A minibinder against a DUF995 domain-containing protein

The target, a DUF995 domain-containing protein from an Alphaproteobacteria bacterium: MRLDIGGMTLALALCTAAPGASAQGVLKLAQAASPSESATAQRLVGVAAWNTLVGNSLTGKEDGETLVEYYAPDGTAKSMLGNEISTGKWALVGETICFQYSDQNEMECYKLEVMGNTVTFTDQKGTGTRYEILKGNPKGL

The starting design, a 91-residue minibinder: SSREFLEALRKFAEKHGGRGPQYDASRGYWEVEFPEGSLPLPYPRREDALRKLSEEELEEIKRRIERFAEVNPAARELAEVLERLYREAKA

This is the structural model for those sequences.
């Protein structure tokens, strides 16, 4: 996961540290033949974007390993990279989403953009990472 | 370190009007968008993964940089940085 949270989480492996992500979220049957179906993708930012992720997951690849992350309504975040699971907390601060996976680390905050079935987290340095959104908690995290 | 190359890539992008780098996790690539074209690099994301990169994988990243150097020759400096960091990681 690209969520670079201090070096204590697999989300930190995101800095230095992506699933044959279901590309299905926006697959259009006849995109070339139907212009109206390729029209407007819904774009959400900030808190509105985060609200679409609460209770859902994201997925991607990171150096050949599959990442899945789940965001519980109670403020828990769980990250699975390969077979390694980390548990942290999330909180909204203004229009950013912040994560902390170790009490010894500062929270790391990101700007969010959701477009269709993809989400982009942008860190303080302006580096973005794009993931696919998965409905619910398919890995039982 | 993997971060050193990404910082060099970010500075190169800034100098040459590019946007990024941005990691596309569904494809496993870093991308930088320049006015003259996209530079997609299958460069490692995790800090320790540069050490695990095979020679074949390194050469593929270098080939992509060299292809982009056809439209922006200054990009060869990125290949030099990558090679140096790879050798350091393998030492």
């Amino acid at each position: 996961m690209r969520l670079d949270i201090g070096g204590m989480t697999l989300a930190l492996a995101l800095c230095t540290a992506a699933p044959g992500a279901s590309a299905q979220g926006v697959l259009k049957l006849a995109q070339a033949a139907s212009p109206s179906e390729s029209a407007t993708a819904q774009r959400l930012v900030g808190v509105a974007a985060w609200n679409t992720l609460v209770g859902n997951s994201l997925t991607g690849k990171e150096d050949g390993e599959t990442l899945v992350e789940y965001y519980a309504p109670d403020g828990t975040a769980k990250s699975m990279l390969g077979n390694e699971i980390s548990t942290g907390k999330w909180a909204l601060v203004g229009e950013t989403i912040c994560f902390q996976y170790s009490d010894q680390n500062e929270m790391e905050c990101y700007k969010l953009e959701v477009m269709g079935n993809t989400v982009t987290f942008t860190d303080q340095k302006g580096t973005g990472t794009r993931y696919e959104i998965l409905k619910g908690n398919p890995k039982g995290l | 370190s993997s971060r050193e190359f990404l910082e060099a890539l970010r500075k190169f992008a800034e100098k040459h009007g590019g946007r990024g780098p941005q990691y596309d996790a569904s494809r496993g690539y870093w991308e930088v968008e320049f006015p003259e074209g996209s530079l997609p690099l299958p460069y490692p994301r995790r800090e320790d993964a540069l050490r695990k990169l095979s020679e074949e994988e390194l050469e593929e990243i270098k080939r992509r940089i060299e292809r982009f150097a056809e439209v922006n020759p200054a990009a060869r400096e990125l290949a030099e940085v990558l090679e140096r960091l790879y050798r350091e990681a393998k030492a």

The site centers on two target strands, Thr59 to Glu62 and Gly126 to Tyr131. Binder Tyr23, in strand 1, pairs backbone to backbone with target Gly128 and Arg130, and Ala25 does so with Lys61 and Arg130. Binder Asp24 and Glu31 form salt bridges to Arg130, while a binder loop carrying Arg45 and Arg46 meets the target's acidic Glu62, Asp63 and Glu65.

All structures and outcomes here are a structural model's predictions, plausible but untested by experiment. Each step edits the baseline, the best design so far.

Step 1. V71T is predicted to be tolerated, with no real change. Binder position 71 lies in helix 2 and has no lasting target contact as valine or as the similarly shaped threonine. The binder moves and its Arg45 loses the salt bridge to target Glu62, at no apparent cost. The baseline stays.

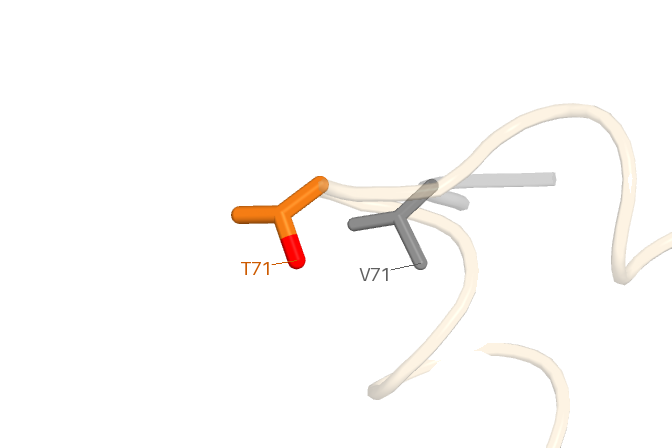
V71T, with the old side chain gray and the new one orange; target residues, blue in these close-ups, are too distant to be drawn. Here and below, any dashes link polar atoms that lie close in one sampled model; the text follows the consensus of the predictions, so the two can differ.

Step 2. R45G makes the design far less likely to bind, by the model, and is dropped. In its binder loop, Arg45 lies against target Glu62 and Thr129, pairing with the acid and hydrogen-bonding to the threonine. With glycine, no reliable complex emerges, probably because those side-chain contacts vanish and the loop loosens.

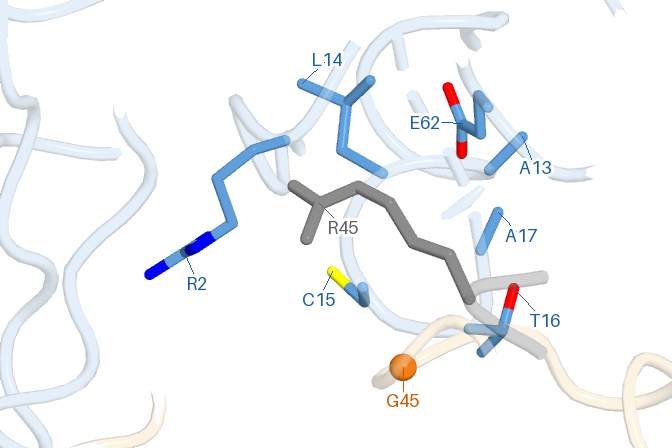
R45G laid onto the earlier pose, with target Arg2, Ala13 to Ala17 and Glu62.

Step 3. S26N leaves computed binding about level, so the baseline stands. Binder loop residue Ser26 only grazes target Arg130 and Glu132, whereas asparagine hydrogen-bonds to the Thr59 backbone. That gain may be offset by losses nearby, including the bonds from binder Tyr23 to target Lys61 and from Arg45 to Asp63.

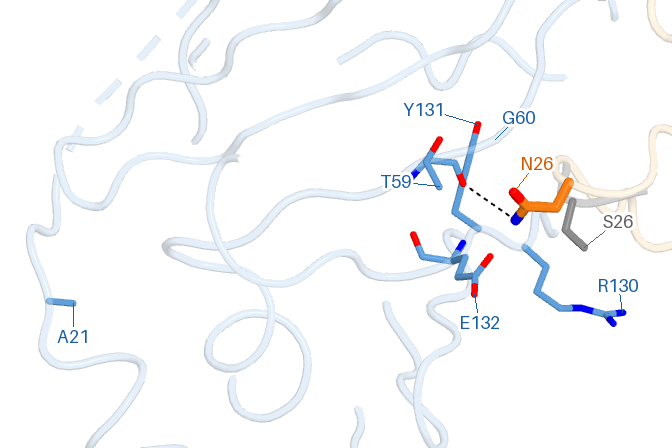
S26N with target Thr59, Gly60 and Arg130 to Glu132.

Step 4. A25T is expected to enhance affinity and enters the baseline. Just past binder strand 1, threonine keeps alanine's backbone bonds and its fit against target Gly60 and Tyr131, and adds a hydrogen bond to the Arg130 backbone. As the binder resettles, its Pro21 pairs with target Gly128, though Tyr23 and Arg45 give up some contacts. A small hydroxyl-bearing side chain seems to suit the exposed backbone here.

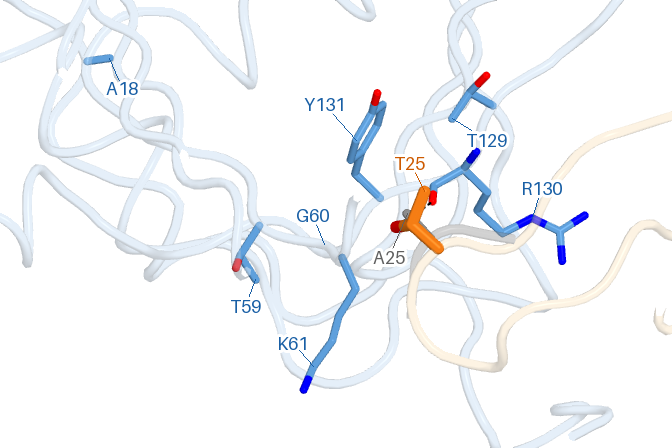
A25T with target Thr59 to Lys61 and Thr129 to Tyr131.

Step 5. With R46Y, computed binding goes down, and the edit is discarded. Binder loop residue Arg46 forms a salt bridge with target Asp63. Tyrosine rests against that aspartate and makes a backbone hydrogen bond to it, but a neutral ring is probably a poor substitute for positive charge on this acidic surface.

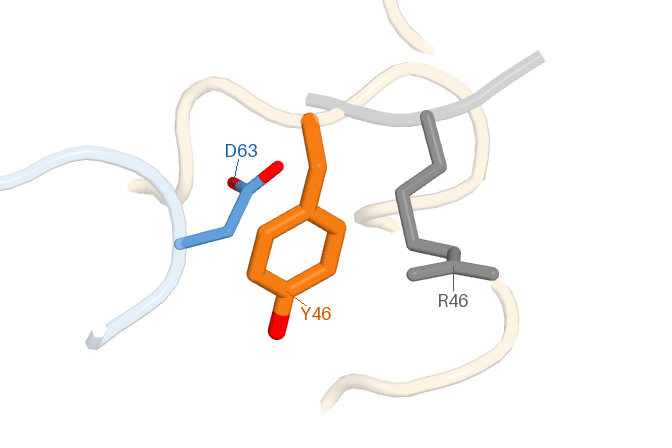
R46Y with target Asp63.

Step 6. Y23H is predicted to be severely damaging, and tyrosine stays. Binder Tyr23 pairs strand 1 with target Gly128 and Arg130, and with histidine the model cannot place the binder reliably. Histidine could make the same backbone bonds, so the contacts alone do not explain the loss.

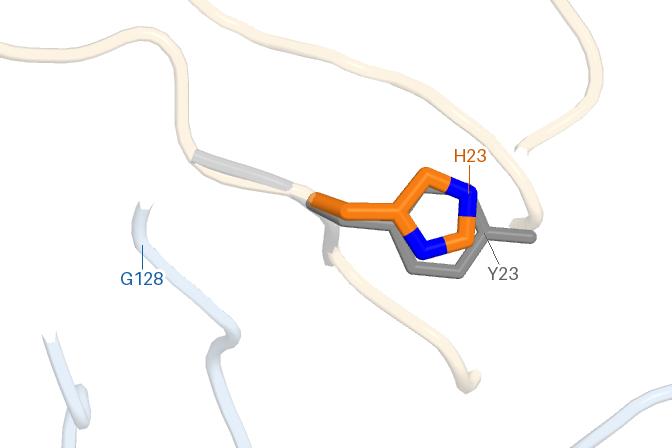
Y23H laid onto the earlier pose, with target Gly128.

Step 7. R10K/G20H is expected to reduce affinity, and neither edit is kept. In binder helix 1, Arg10 brushes target Lys125, and lysine brushes Thr127 as well. In the loop before strand 1, histidine turns Gly20's faint contact with target Gly126 into packing and a hydrogen bond to its backbone. The added contact does not account for the decline, and neither edit can be blamed alone.

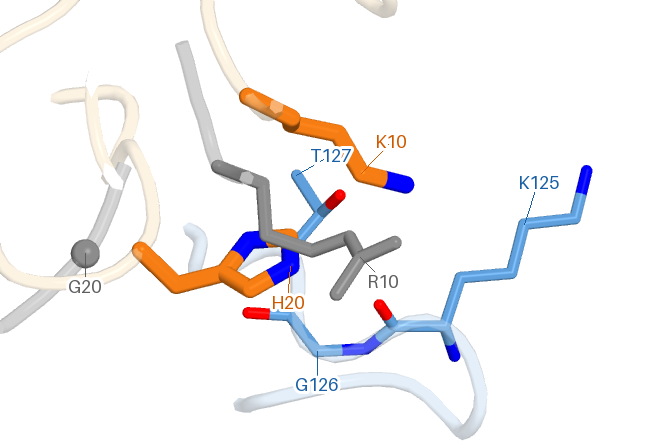
R10K/G20H with target Lys125, Gly126 and Thr127.

Step 8. Y23E sends computed binding sharply down and is rejected. No dependable complex remains to show the strand pairing with target Gly128 and Arg130. Since histidine and glutamate both do badly, I infer that tyrosine's larger ring helps hold binder strand 1 in position.

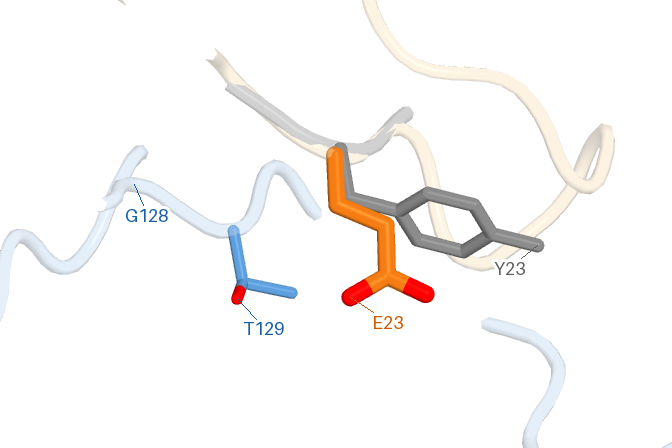
Y23E laid onto the earlier pose, with target Gly128 and Thr129.

Step 9. R45K is predicted to be advantageous and is carried forward. Arginine's salt bridge to target Glu62 and hydrogen bond to Thr129 give way to lysine packed against both, with a backbone hydrogen bond to Asp63. Binder Arg46 also gains a backbone bond to Asp63, and Tyr23 returns to Thr129. The slimmer cation may let the loop seat better while still suiting the nearby acids.

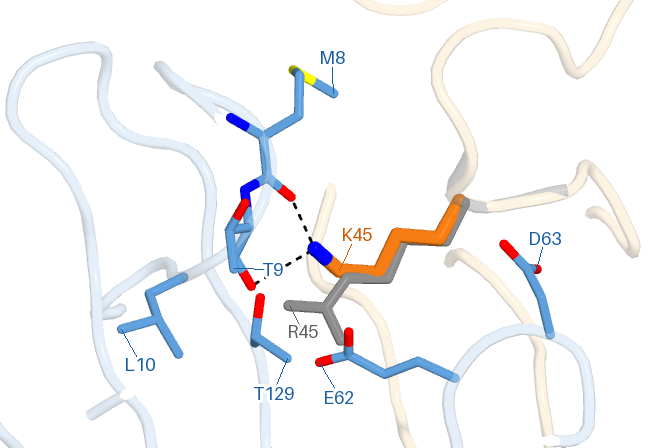
R45K, with the old binder laid onto the new pose, beside target Glu62, Asp63 and Thr129.

Step 10. R19L makes the design neither more nor less likely to bind, by the model, and is not adopted. Neither arginine nor leucine holds a target contact from this binder loop. Binder Lys45 and Arg46 lose their backbone bonds to target Asp63, which suggests those bonds are not decisive by themselves.

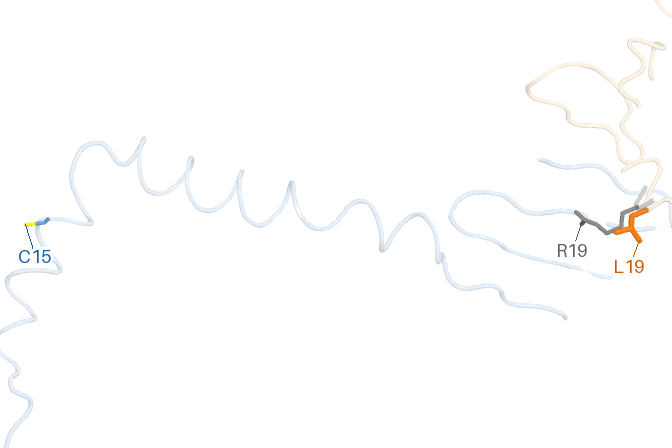
R19L with target Cys15.

Step 11. T25P is expected to reduce affinity greatly, so threonine remains. Binder Thr25 bonds through its backbone to target Lys61 and Arg130, and the proline variant finds no convincing position. Proline has neither an amide hydrogen nor a hydroxyl and restricts the backbone, which probably breaks this network.

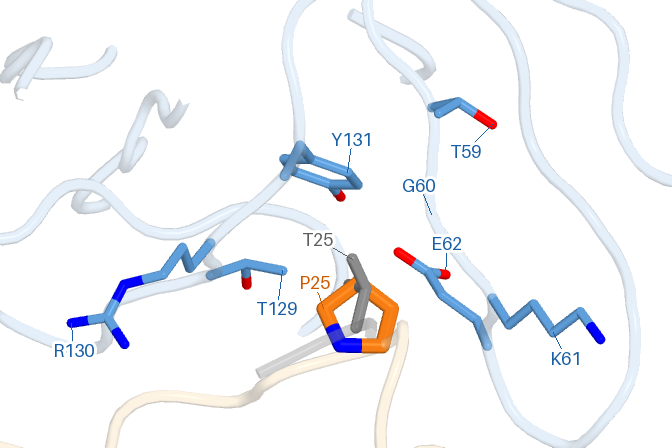
T25P laid onto the earlier pose, with target Thr59 to Glu62 and Thr129 to Tyr131.

Step 12. P40E/P44F is predicted to be strongly advantageous, and both edits join the baseline. Binder position 40, in strand 3, has no stable target contact before or after. Loop residue Pro44 merely skims target Asp63, while phenylalanine makes a backbone hydrogen bond to it. The binder repositions: its Glu7 forms a salt bridge with target Lys125, its Arg46 settles against Glu62 but nears the like-charged Arg2, and its Gln22 leaves Thr120. Removing a proline may free the loop to fit, but neither edit is tested alone.

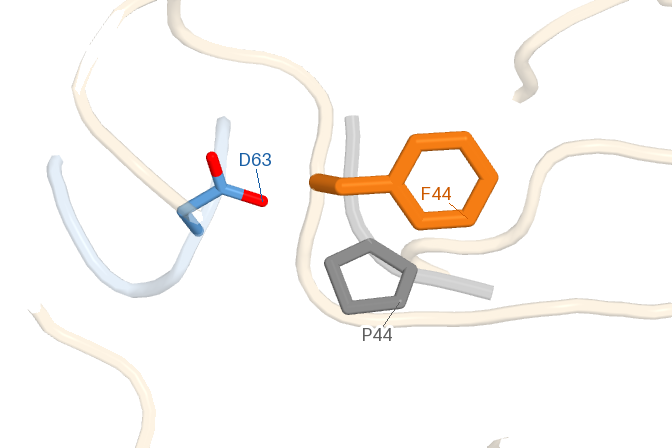
P44F with target Asp63.

Step 13. After P21Y, computed binding falls steeply, and the baseline is unchanged. Just before binder strand 1, tyrosine keeps proline's backbone pairing with target Gly128 and adds contact with Thr127. However, the binder shifts: Glu7 and Arg10 leave target Lys125, and Tyr23 leaves Thr129. A new salt bridge from binder Glu31 to target Arg130 apparently cannot compensate.

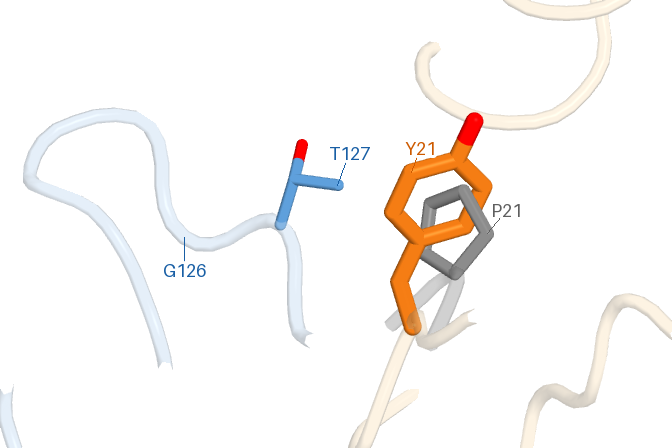
P21Y, with the old binder laid onto the new pose, beside target Gly126 and Thr127.

Step 14. K45R makes binding much less likely, by the model, so lysine is retained. Both residues form a salt bridge with target Glu62, but arginine loses the packing against Glu62 and Thr129 and the backbone bond to Asp63. Binder Phe44 also lets go of Asp63, and helix 1 of Lys125. With step 9, this suggests that shape matters here as well as charge.

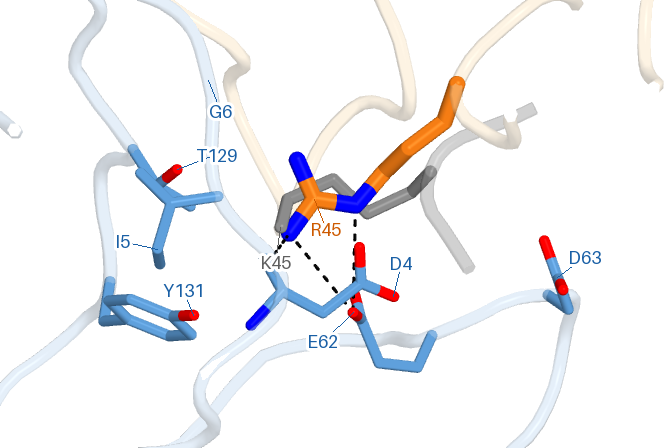
K45R with target Asp4, Glu62, Asp63, Thr129 and Tyr131.

Step 15. P21D is predicted to be highly damaging and is set aside. Binder Pro21 pairs with the backbone of target Gly128, whereas aspartate leaves the docking uncertain. Two very different replacements fare badly, so proline's rigidity may shape the entry into strand 1.

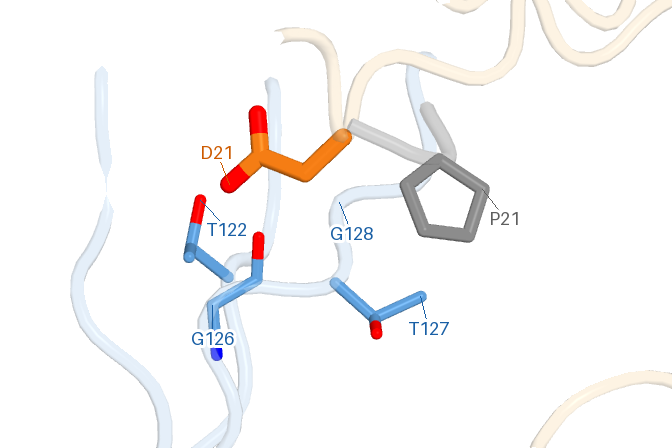
P21D laid onto the earlier pose, with target Thr122 and Gly126 to Gly128.

Step 16. E47R is expected to cut affinity drastically and is not kept. Binder loop residue Glu47 lies against target Asp4, so a positive charge might look attractive, yet no trustworthy complex forms with arginine. That contact does not explain the result.

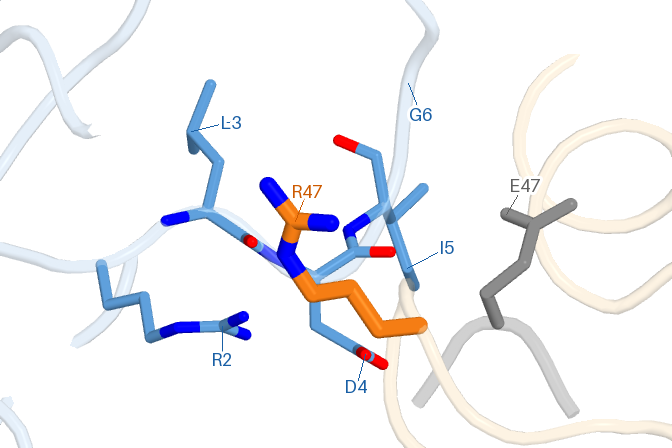
E47R laid onto the earlier pose, with target Arg2 to Gly6.

Step 17. K52R lowers computed binding, and Lys52 stays. From this binder loop, lysine has no persistent target contact and arginine just reaches Glu65. Binder Tyr23 gains hydrogen bonds to the backbone of target Lys61 and Asp63, but Arg46 loses its packing and salt bridge with Glu62, plausibly the greater cost.

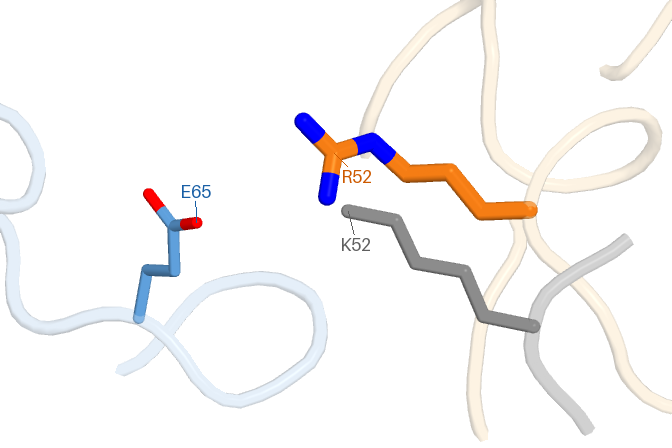
K52R with target Glu65.

Step 18. E47T leaves the design far less likely to bind, by the model, and is dropped. Binder Glu47 touches target Asp4, and with threonine the complex is again poorly defined. As both a positive and a neutral replacement do badly, glutamate may support the binder's own loop, though the target contacts cannot show this.

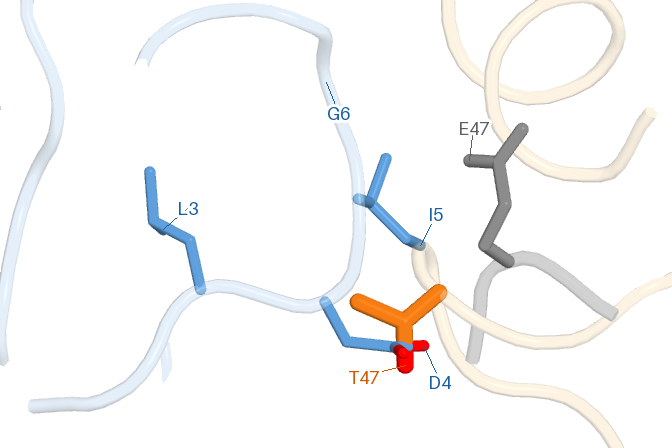
E47T laid onto the earlier pose, with target Leu3 to Gly6.

The best design is that of step 12, carrying A25T/P40E/P44F/R45K. Its interface is confidently modelled, and it is predicted to bind far better than the start.

Its sequence: SSREFLEALRKFAEKHGGRGPQYDTSRGYWEVEFPEGSLELPYFKREDALRKLSEEELEEIKRRIERFAEVNPAARELAEVLERLYREAKA

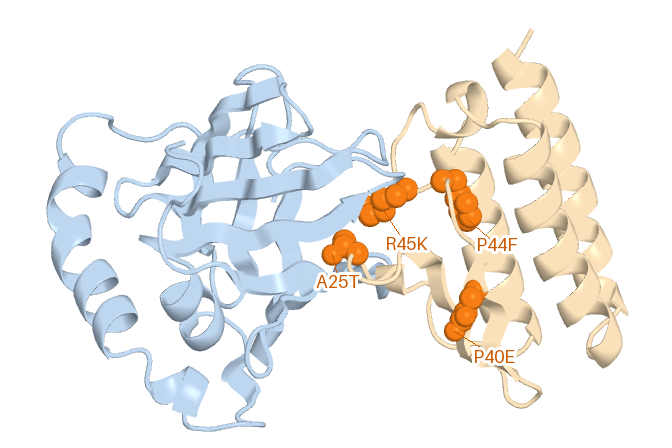
The whole final complex, target pale blue and binder pale orange, with side chains that differ from the start as orange spheres.

The predictions favor a binder that pairs its backbone with target Gly128, Arg130 and Lys61. That segment does best with rigid Pro21, aromatic Tyr23 and the small, hydrogen-bonding Thr25. Binder Asp24 meets target Arg130, Trp30 covers Thr127, and Glu7 pairs with Lys125, though these positions are never varied.

At the acidic patch of target Asp4, Glu62 and Asp63, the predictions favor lysine at binder position 45, arginine at 46 and glutamate at 47, with Glu40 and Phe44 supported only as a pair. They argue against tyrosine or aspartate at 21, histidine or glutamate at 23, proline at 25, glycine or arginine at 45, tyrosine at 46, arginine or threonine at 47, and arginine at 52. An added contact at the rim seems worth little if the strand pairing or the basic loop loses its fit.